The target is the phage PBSX transcriptional regulator from Bacillus: MIGGRLKSLRGKKTQEEVANHIGVSRARYSHYENGRSEPDYETLQKLADYFNVSTDYLLTGKEPSDEDLFADPDLQIAYRDMQDFSPESKQQAIEFINYLKEKEKNRRPKHK

The starting nanobody, numbered sequentially along its chain, is: EVQLVESGGGLVQAGGSLRLSCVASGITLENKLMAWYRQPPGNERDWVATIKGDETKYADSVKGRFTVSRDNAKNTLYLQMNSLEPEDTATYYCWDIRLNIWGQGTLVTVSS

The two are predicted to dock like this:
Amino acid sequence: MIGGRLKSLRGKKTQEEVANHIGVSRARYSHYENGRSEPDYETLQKLADYFNVSTDYLLTGKEPSDEDLFADPDLQIAYRDMQDFSPESKQQAIEFINYLKEKEKNRRPKHK
Amino acid sequence: EVQLVESGGGLVQAGGSLRLSCVASGITLENKLMAWYRQPPGNERDWVATIKGDETKYADSVKGRFTVSRDNAKNTLYLQMNSLEPEDTATYYCWDIRLNIWGQGTLVTVSS
């Protein structure tokens, strides 16, 4: 969930410090971290910029490296296509990818 | 606001050359993960090339004929297209992969 990633990225900074930077109350920001509400897209962009990550990382917790995207144009397109998904659909897509990754480990557990 | 603006397209005879430009504003292109894609009439966008720092990678169909370069002083990405063929006819787009920002495209028409 996005809340856990926000808490991890915040690290030693206070919730008030982050909230002040992105222009929301500390209480509203706290709701993002504890999962009581989701940021809208504008707020998500401000958080991504503040923490120097992509909005996709905040939503999914999985982000291909620059090397991965450089090496594989099919991966580039998959990321583009996901930009049009709702946050819920993006999350479902990532859950399915994680399922497939776990399935691949069971096929070849020493391959990694 | 971040914008990418392509230019340099036009009508060219088979065997000819064109250089496309992609001028960025609102971001600095230096060391950005960028790509060129093209969309032939009635088809989906196809990968042409990717640049990461000084490294470049090309689709097999354009290797040896197309070259990507970057001019950091002019904040501009280039696509040099040589030995053009009618199959190269397409609208060409530059893309900032991480920000998911596309230019408006520039049309290249290669006549036989």
């Amino acid at each position: 969930m996005i809340g856990g990633r926000l808490k991890s990225l915040r690290g030693k900074k206070t919730q008030e410090e982050v909230a002040n930077h992105i222009g929301v109350s500390r209480a509203r920001y706290s709701h993002y971290e504890n999962g009581r509400s989701e940021p809208d897209y504008e707020t998500l962009q401000k958080l991504a910029d503040y923490f120097n990550v992509s909005t996709d990382y905040l939503l999914t917790g999985k982000e291909p490296s620059d090397e991965d995207l450089f090496a594989d144009p099919d991966l580039q397109i998959a990321y583009r296509d996901m930009q049009d998904f709702s946050p819920e659909s993006k999350q479902q897509a990532i859950e399915f990818i994680n399922y497939l990754k776990e399935k691949e480990k069971n096929r070849r557990p020493k391959h990694k | 606001e971040v914008q990418l603006v392509e230019s340099g397209g036009g009508l060219v005879q088979a065997g000819g050359s064109l250089r496309l430009s992609c001028v960025a504003s609102g971001i600095t292109l230096e060391n950005k993960l960028m790509a060129w894609y093209r969309q032939p009439p009635g088809n989906e966008r196809d990968w042409v090339a990717t640049i990461k720092g000084d490294e470049t990678k090309y689709a097999d169909s354009v290797k040896g004929r197309f070259t990507v370069s970057r001019d950091n002083a002019k904040n501009t990405l280039y696509l040099q297209m040589n030995s053009l063929e009618p199959e190269d006819t397409a609208t060409y787009y530059c893309w900032d992969i991480r920000l998911n920002i596309w230019g408006q495209g520039t049309l290249v028409t290669v006549s036989s």

Structures and outcomes alike are computed, and every statement about binding reflects the predicted quality of the interface, untested by experiment.

The first step swaps R to H at position 98 and N to P at position 100, both in the binder's CDR3, and is expected to reduce affinity. In the parent, R98 forms salt bridges with the target's E63 and D66 and hydrogen-bonds to its P64 backbone, while N100 rests against target Q83. The variant cannot be placed reliably. Lost charge or a proline-constrained loop could be responsible, but the two effects cannot be separated.

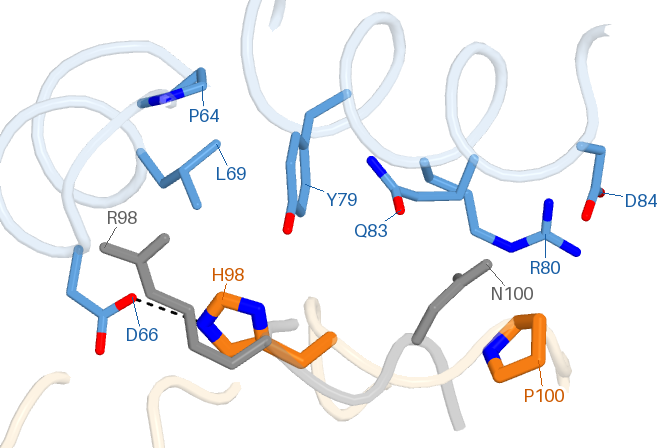
R to H at position 98 and N to P at position 100, with old side chains gray, new ones orange, and target residues, including P64, D66 and Q83, blue. Each close-up shows one of several predicted models, with close polar atoms joined by dashes; only those that persist from model to model count as bonds in the text.

Swapping L to N at position 33, in CDR1 of the starting design, is expected to reduce affinity. The leucine lies against the target's D66, L69 and F70. No dependable pose emerges with asparagine, though a small polar amide is plausibly a poor partner for leucine and phenylalanine side chains.

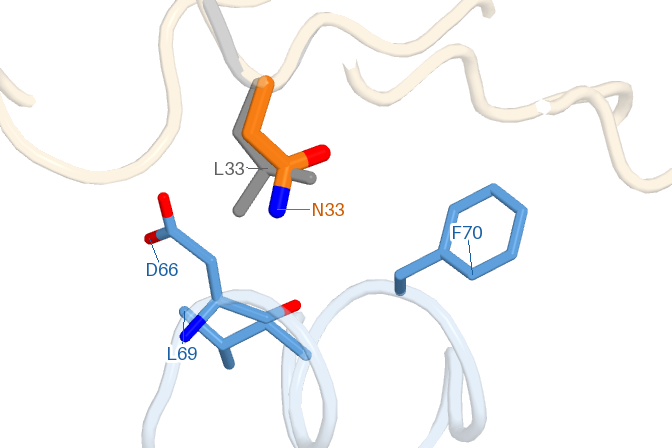
L to N at position 33, overlaid on the parent's pose beside target D66, L69 and F70.

With L to R at position 33, predicted affinity also falls. Arginine could in principle pair with the target's D66, but it would bring charge to the hydrophobic L69 and F70 as well. That remains an inference, since the variant's placement is uncertain. The starting design is still the parent.

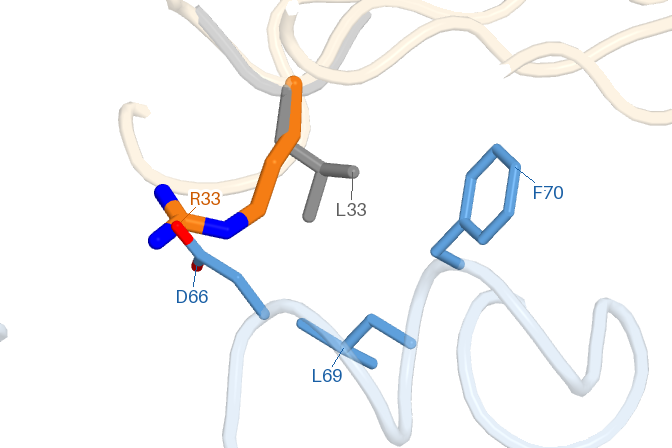
L to R at position 33, overlaid on the parent's pose beside target D66, L69 and F70.

The next swap, R to K at position 98 in CDR3, is expected to enhance affinity greatly. Arginine reached the target's E63, P64 and D66; lysine keeps the D66 salt bridge, lies against S54 and makes a backbone-to-backbone hydrogen bond with T55. The whole pose shifts, so that binder V2 gains a backbone hydrogen bond to target E42 and contact with K46, while binder I27 meets target D49. The slimmer lysine seems to preserve the charge pairing while letting the nanobody settle across more of the target. This design becomes the parent.

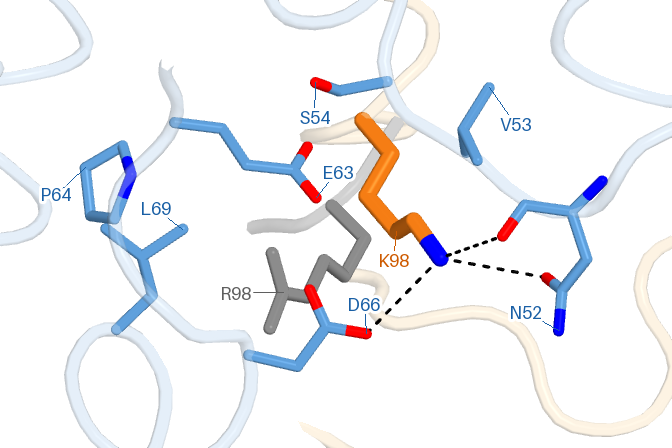
R to K at position 98, with target residues including S54, E63, P64 and D66.

G to L at position 26 in CDR1, together with L to I at position 99 in CDR3, is expected to enhance affinity further. The glycine only grazed target D49, whereas L26 leans on target K46. At position 99, isoleucine retains leucine's contacts with the target's A48 and D49 and adds Q45 and T55. Elsewhere, binder K32 meets target N52 and binder D96 comes near the similarly charged target D49, while binder K57 loses its hydrogen bond to target A71 and binder I101 eases off target Q45. Fuller packing against this target helix is a likely explanation, though neither swap can be credited alone. Both are carried forward in the new parent.

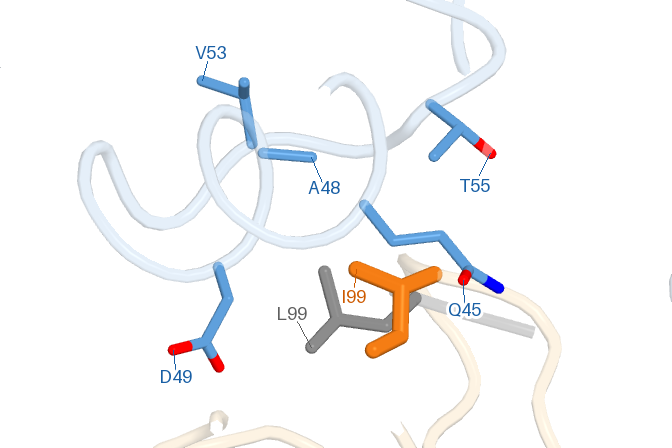
L to I at position 99, among target Q45, A48, D49, V53 and T55.

In CDR2, E to R at position 55 and T to I at position 56 leave expected affinity about the same. E55 sat near another acid, the target's E67; arginine turns this into a salt bridge and stays against F70. Residue 56 only brushes F70 in either form. Binder K52 gains a salt bridge to target D66, but binder L33 and Y37 lose contact with target D66 and R80, respectively. Gains and losses may cancel, and the parent is kept.

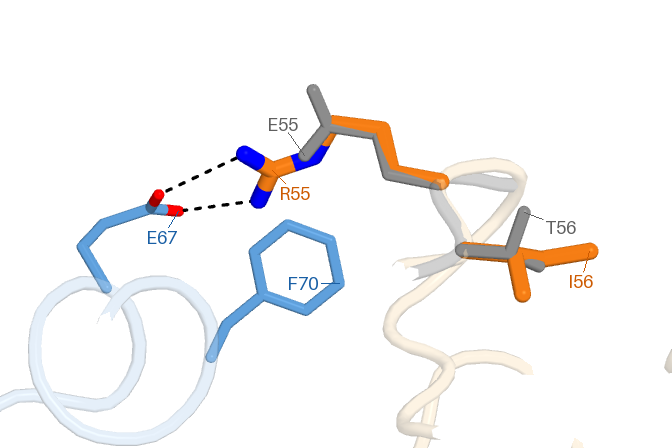
E to R at position 55 and T to I at position 56, beside target E67 and F70.

L to N at position 33, now made on the current parent, is expected to reduce affinity sharply. This time the contacts can be read: asparagine hydrogen-bonds to the side chain and backbone of target D66, but gives up leucine's packing against D66, L69 and F70. Among other rearrangements, binder K98 loses its salt bridge to target E63. The new hydrogen bonds apparently cannot replace nonpolar cover over this patch.

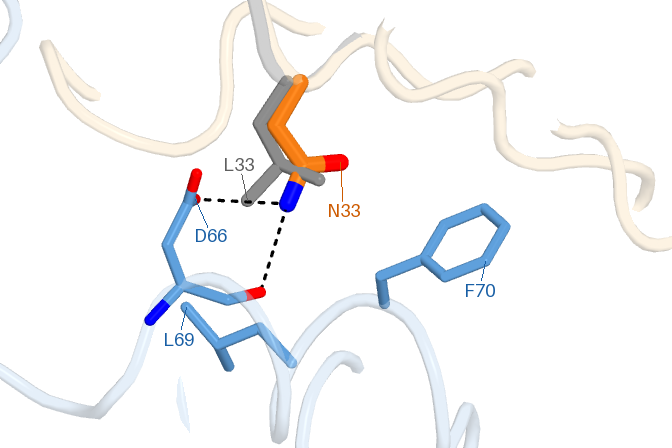
L to N at position 33, with target D66, L69 and F70.

On its own, E to R at position 55 makes little difference to predicted affinity. Again a salt bridge replaces the like-charge encounter with target E67, contact with F70 persists, and binder L33 slips off target D66. Perhaps the ion pair earns little because water solvates both charges well. The swap is not retained.

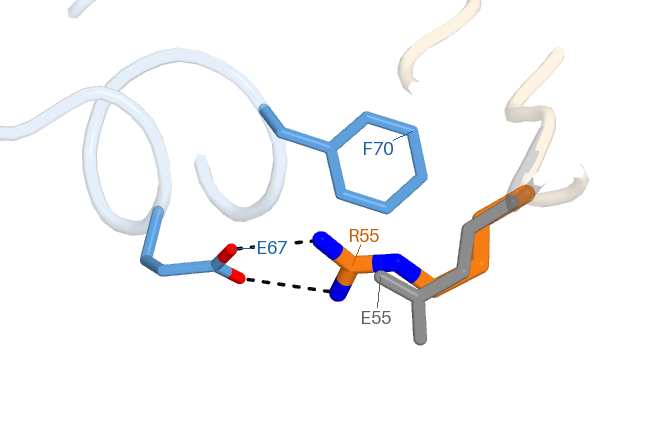
E to R at position 55, with target E67 and F70.

Combining L to N at position 33 with T to I at position 56 is expected to reduce affinity markedly. In the parent, L33 covers the target's L69 and F70, while T56 hardly reaches F70. The variant has no trustworthy pose to compare, but the asparagine alone already produces a large predicted loss and is the likelier cause.

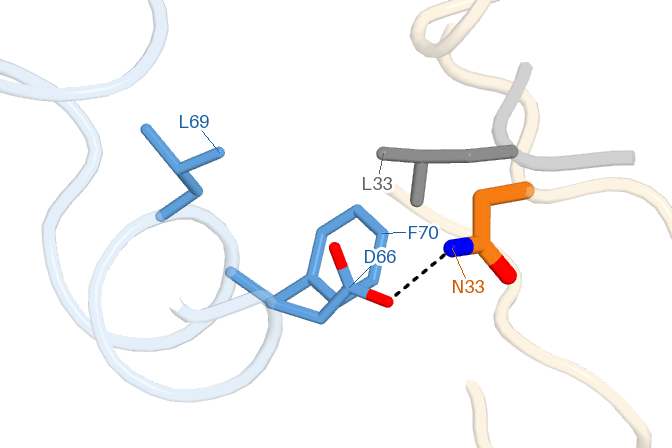
L to N at position 33, shown near target D66, L69 and F70.

Taken alone, T to I at position 56 leaves expected affinity essentially unchanged. Both side chains merely skim target F70, so the extra hydrophobic surface probably has nothing to bury itself against. Binder Y37 loses its contact with target R80 at no evident cost, and the parent stands.

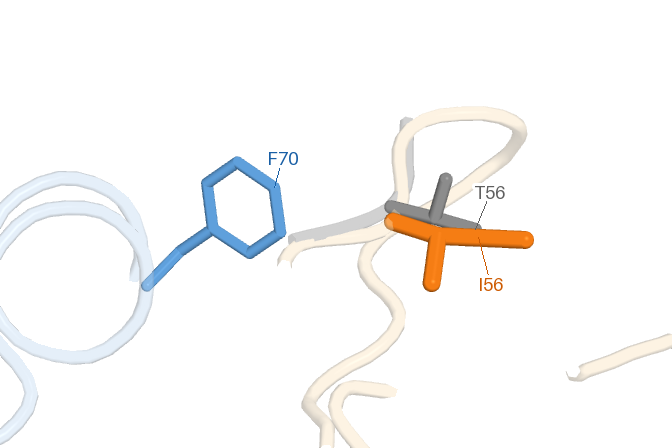
T to I at position 56, beside target F70.

A swap of K to R at position 32, in CDR1, is expected to reduce affinity severely. The lysine forms a salt bridge with target D49, hydrogen-bonds to that residue's backbone and touches N52. Arginine keeps the charge, yet gives no reliable model of the complex. Its broad guanidinium group may not fit where a compact amine does, although there are no new contacts to confirm this.

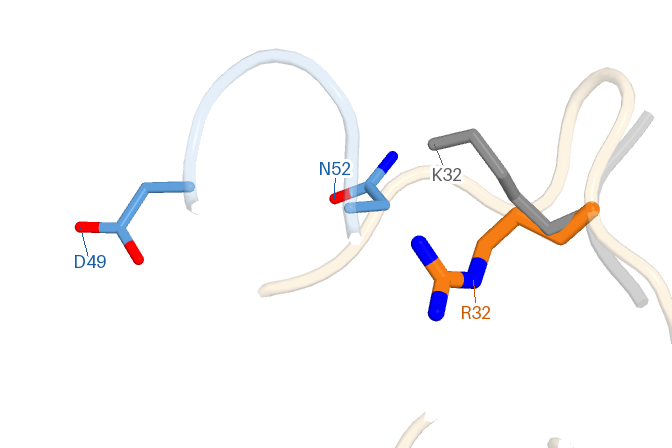
K to R at position 32, with target D49 and N52.

Back in CDR3, K to R at position 98 with I to Q at position 101 is expected to reduce affinity by a wide margin. The restored arginine bonds to the target's P64 backbone and still pairs with D66, but lacks lysine's contacts with V53, S54, T55 and E63. Binder V2 also lets go of target E42 and Q45. I101 had only a glancing contact with target Q45, and Q101 finds no steady partner. The glutamine may contribute, but this looks much like the earlier gain at position 98 running in reverse.

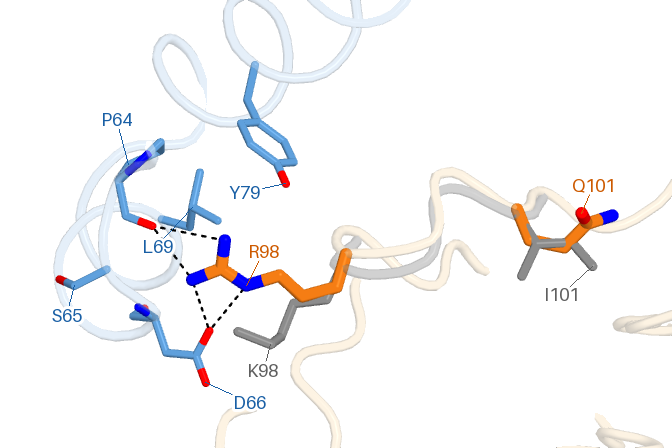
K to R at position 98 and I to Q at position 101, with the parent overlaid on the new pose near target P64, S65, D66, L69 and Y79.

Predicted affinity drops with E to L at position 55 in CDR2 and D to E at position 96 in CDR3. The parent's acids lay close to the target's E67 and D49, respectively, and both like-charge encounters disappear: L55 stays against target F70, and E96 has no consistent contact. Binder K52 gains a salt bridge to target D66 but leaves F70, while binder L33 and I99 lose target D66 and D49, respectively. The lost packing may outweigh the electrostatic relief, though it is unclear which swap is responsible.

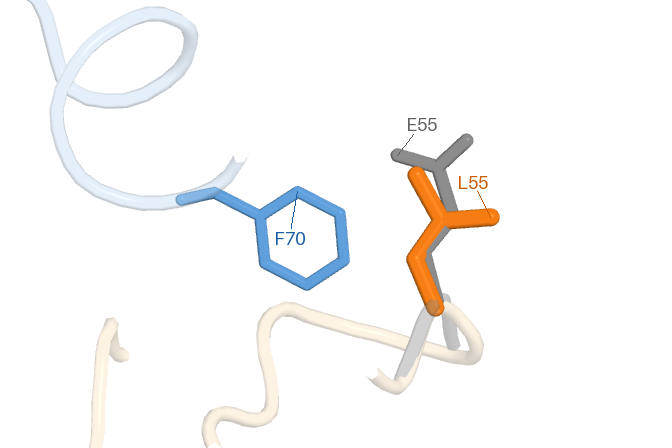
E to L at position 55, beside target F70.

T to D at position 50, in CDR2, is expected to reduce affinity. Like threonine, aspartate touches target F70 and hydrogen-bonds to Q76, so the local contacts do not explain the result. Partly burying a charge beside an aromatic ring may be costly. Farther away, binder K32 and K57 lose their packing with target N52 and A71, respectively.

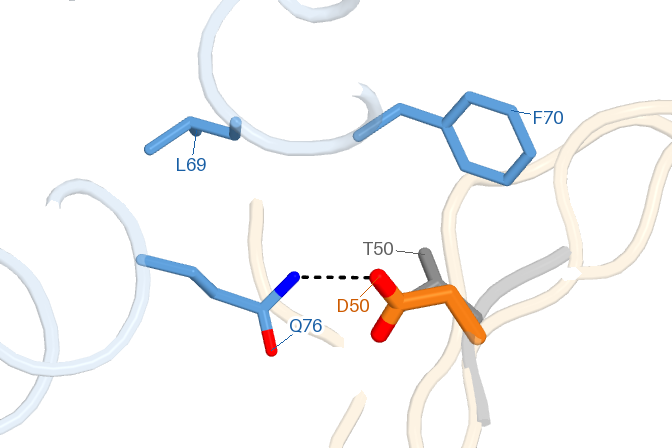
T to D at position 50, with target L69, F70 and Q76.

Expected affinity holds steady with T to D at position 28 in CDR1. Either residue hydrogen-bonds to target D49 through its own backbone, which probably explains why the side chain matters little, even when it brings a negative charge. The parent keeps its threonine.

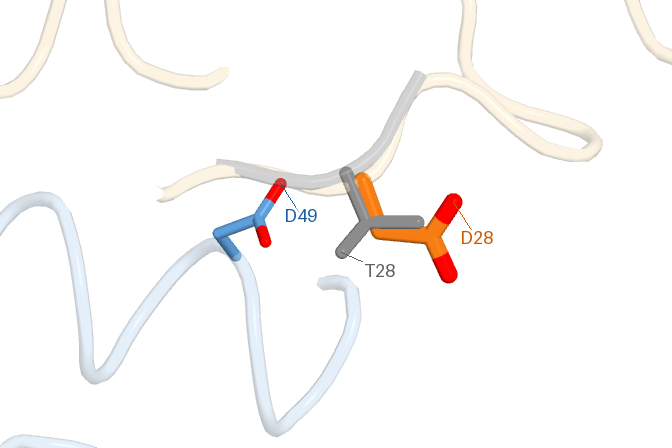
T to D at position 28, beside target D49.

T to I at position 50 is expected to leave affinity about where it is. Isoleucine loses threonine's hydrogen bond to target Q76 but nestles against both F70 and Q76, and binder W47 now bonds to Q76. Other contacts trade off, with binder K98, for instance, gaining the target's N52 backbone and losing E63. Read alongside the aspartate, this suggests that staying uncharged matters more here than making the hydrogen bond. The swap is not carried forward.

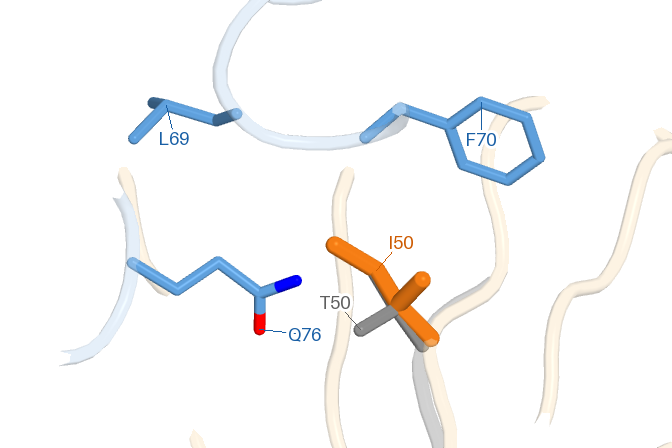
T to I at position 50, with target L69, F70 and Q76.

The best design overall carries G to L at position 26, R to K at position 98 and L to I at position 99. Its interface is modelled with confidence, and its predicted affinity is far above that of the start.

Its sequence is: EVQLVESGGGLVQAGGSLRLSCVASLITLENKLMAWYRQPPGNERDWVATIKGDETKYADSVKGRFTVSRDNAKNTLYLQMNSLEPEDTATYYCWDIKINIWGQGTLVTVSS

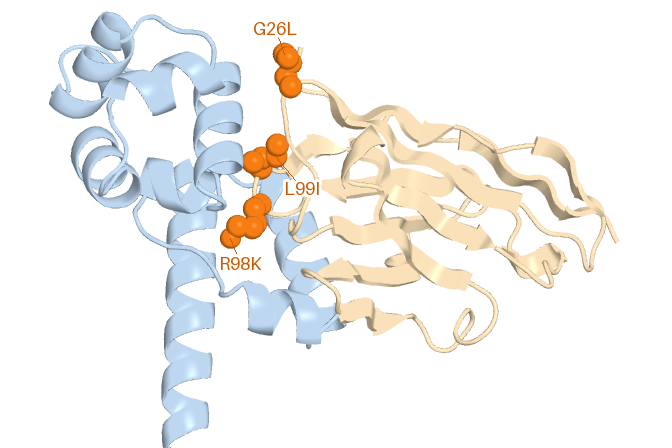
The whole final complex, with the target pale blue, the binder pale orange and side chains that differ from the start as orange spheres.

For this target, the predictions favor lysines at binder positions 32 and 98, the first facing target D49 and the second lying along V53 to T55 and pairing with E63 and D66. They favor a hydrophobic leucine at 33 over the target's L69 and F70, and an uncharged threonine or isoleucine at 50 beside F70 and Q76. Binder L26 and I99, as a pair, suit the target helix spanning Q45 to D49. The binder's aromatic Y37, W47, W95 and W102 cover the target helix from P73 to R80, though no step tests them.

The swaps to avoid, by these predictions, are arginine for either lysine, asparagine or arginine at 33, and an acid at 50. Positions 28, 55 and 56 tolerate the single swaps tried but gain nothing from them. An added salt bridge or hydrogen bond is not enough by itself to raise expected affinity; the modelled target favors side chains whose shape fits as well as their charge, with its hydrophobic patch kept covered.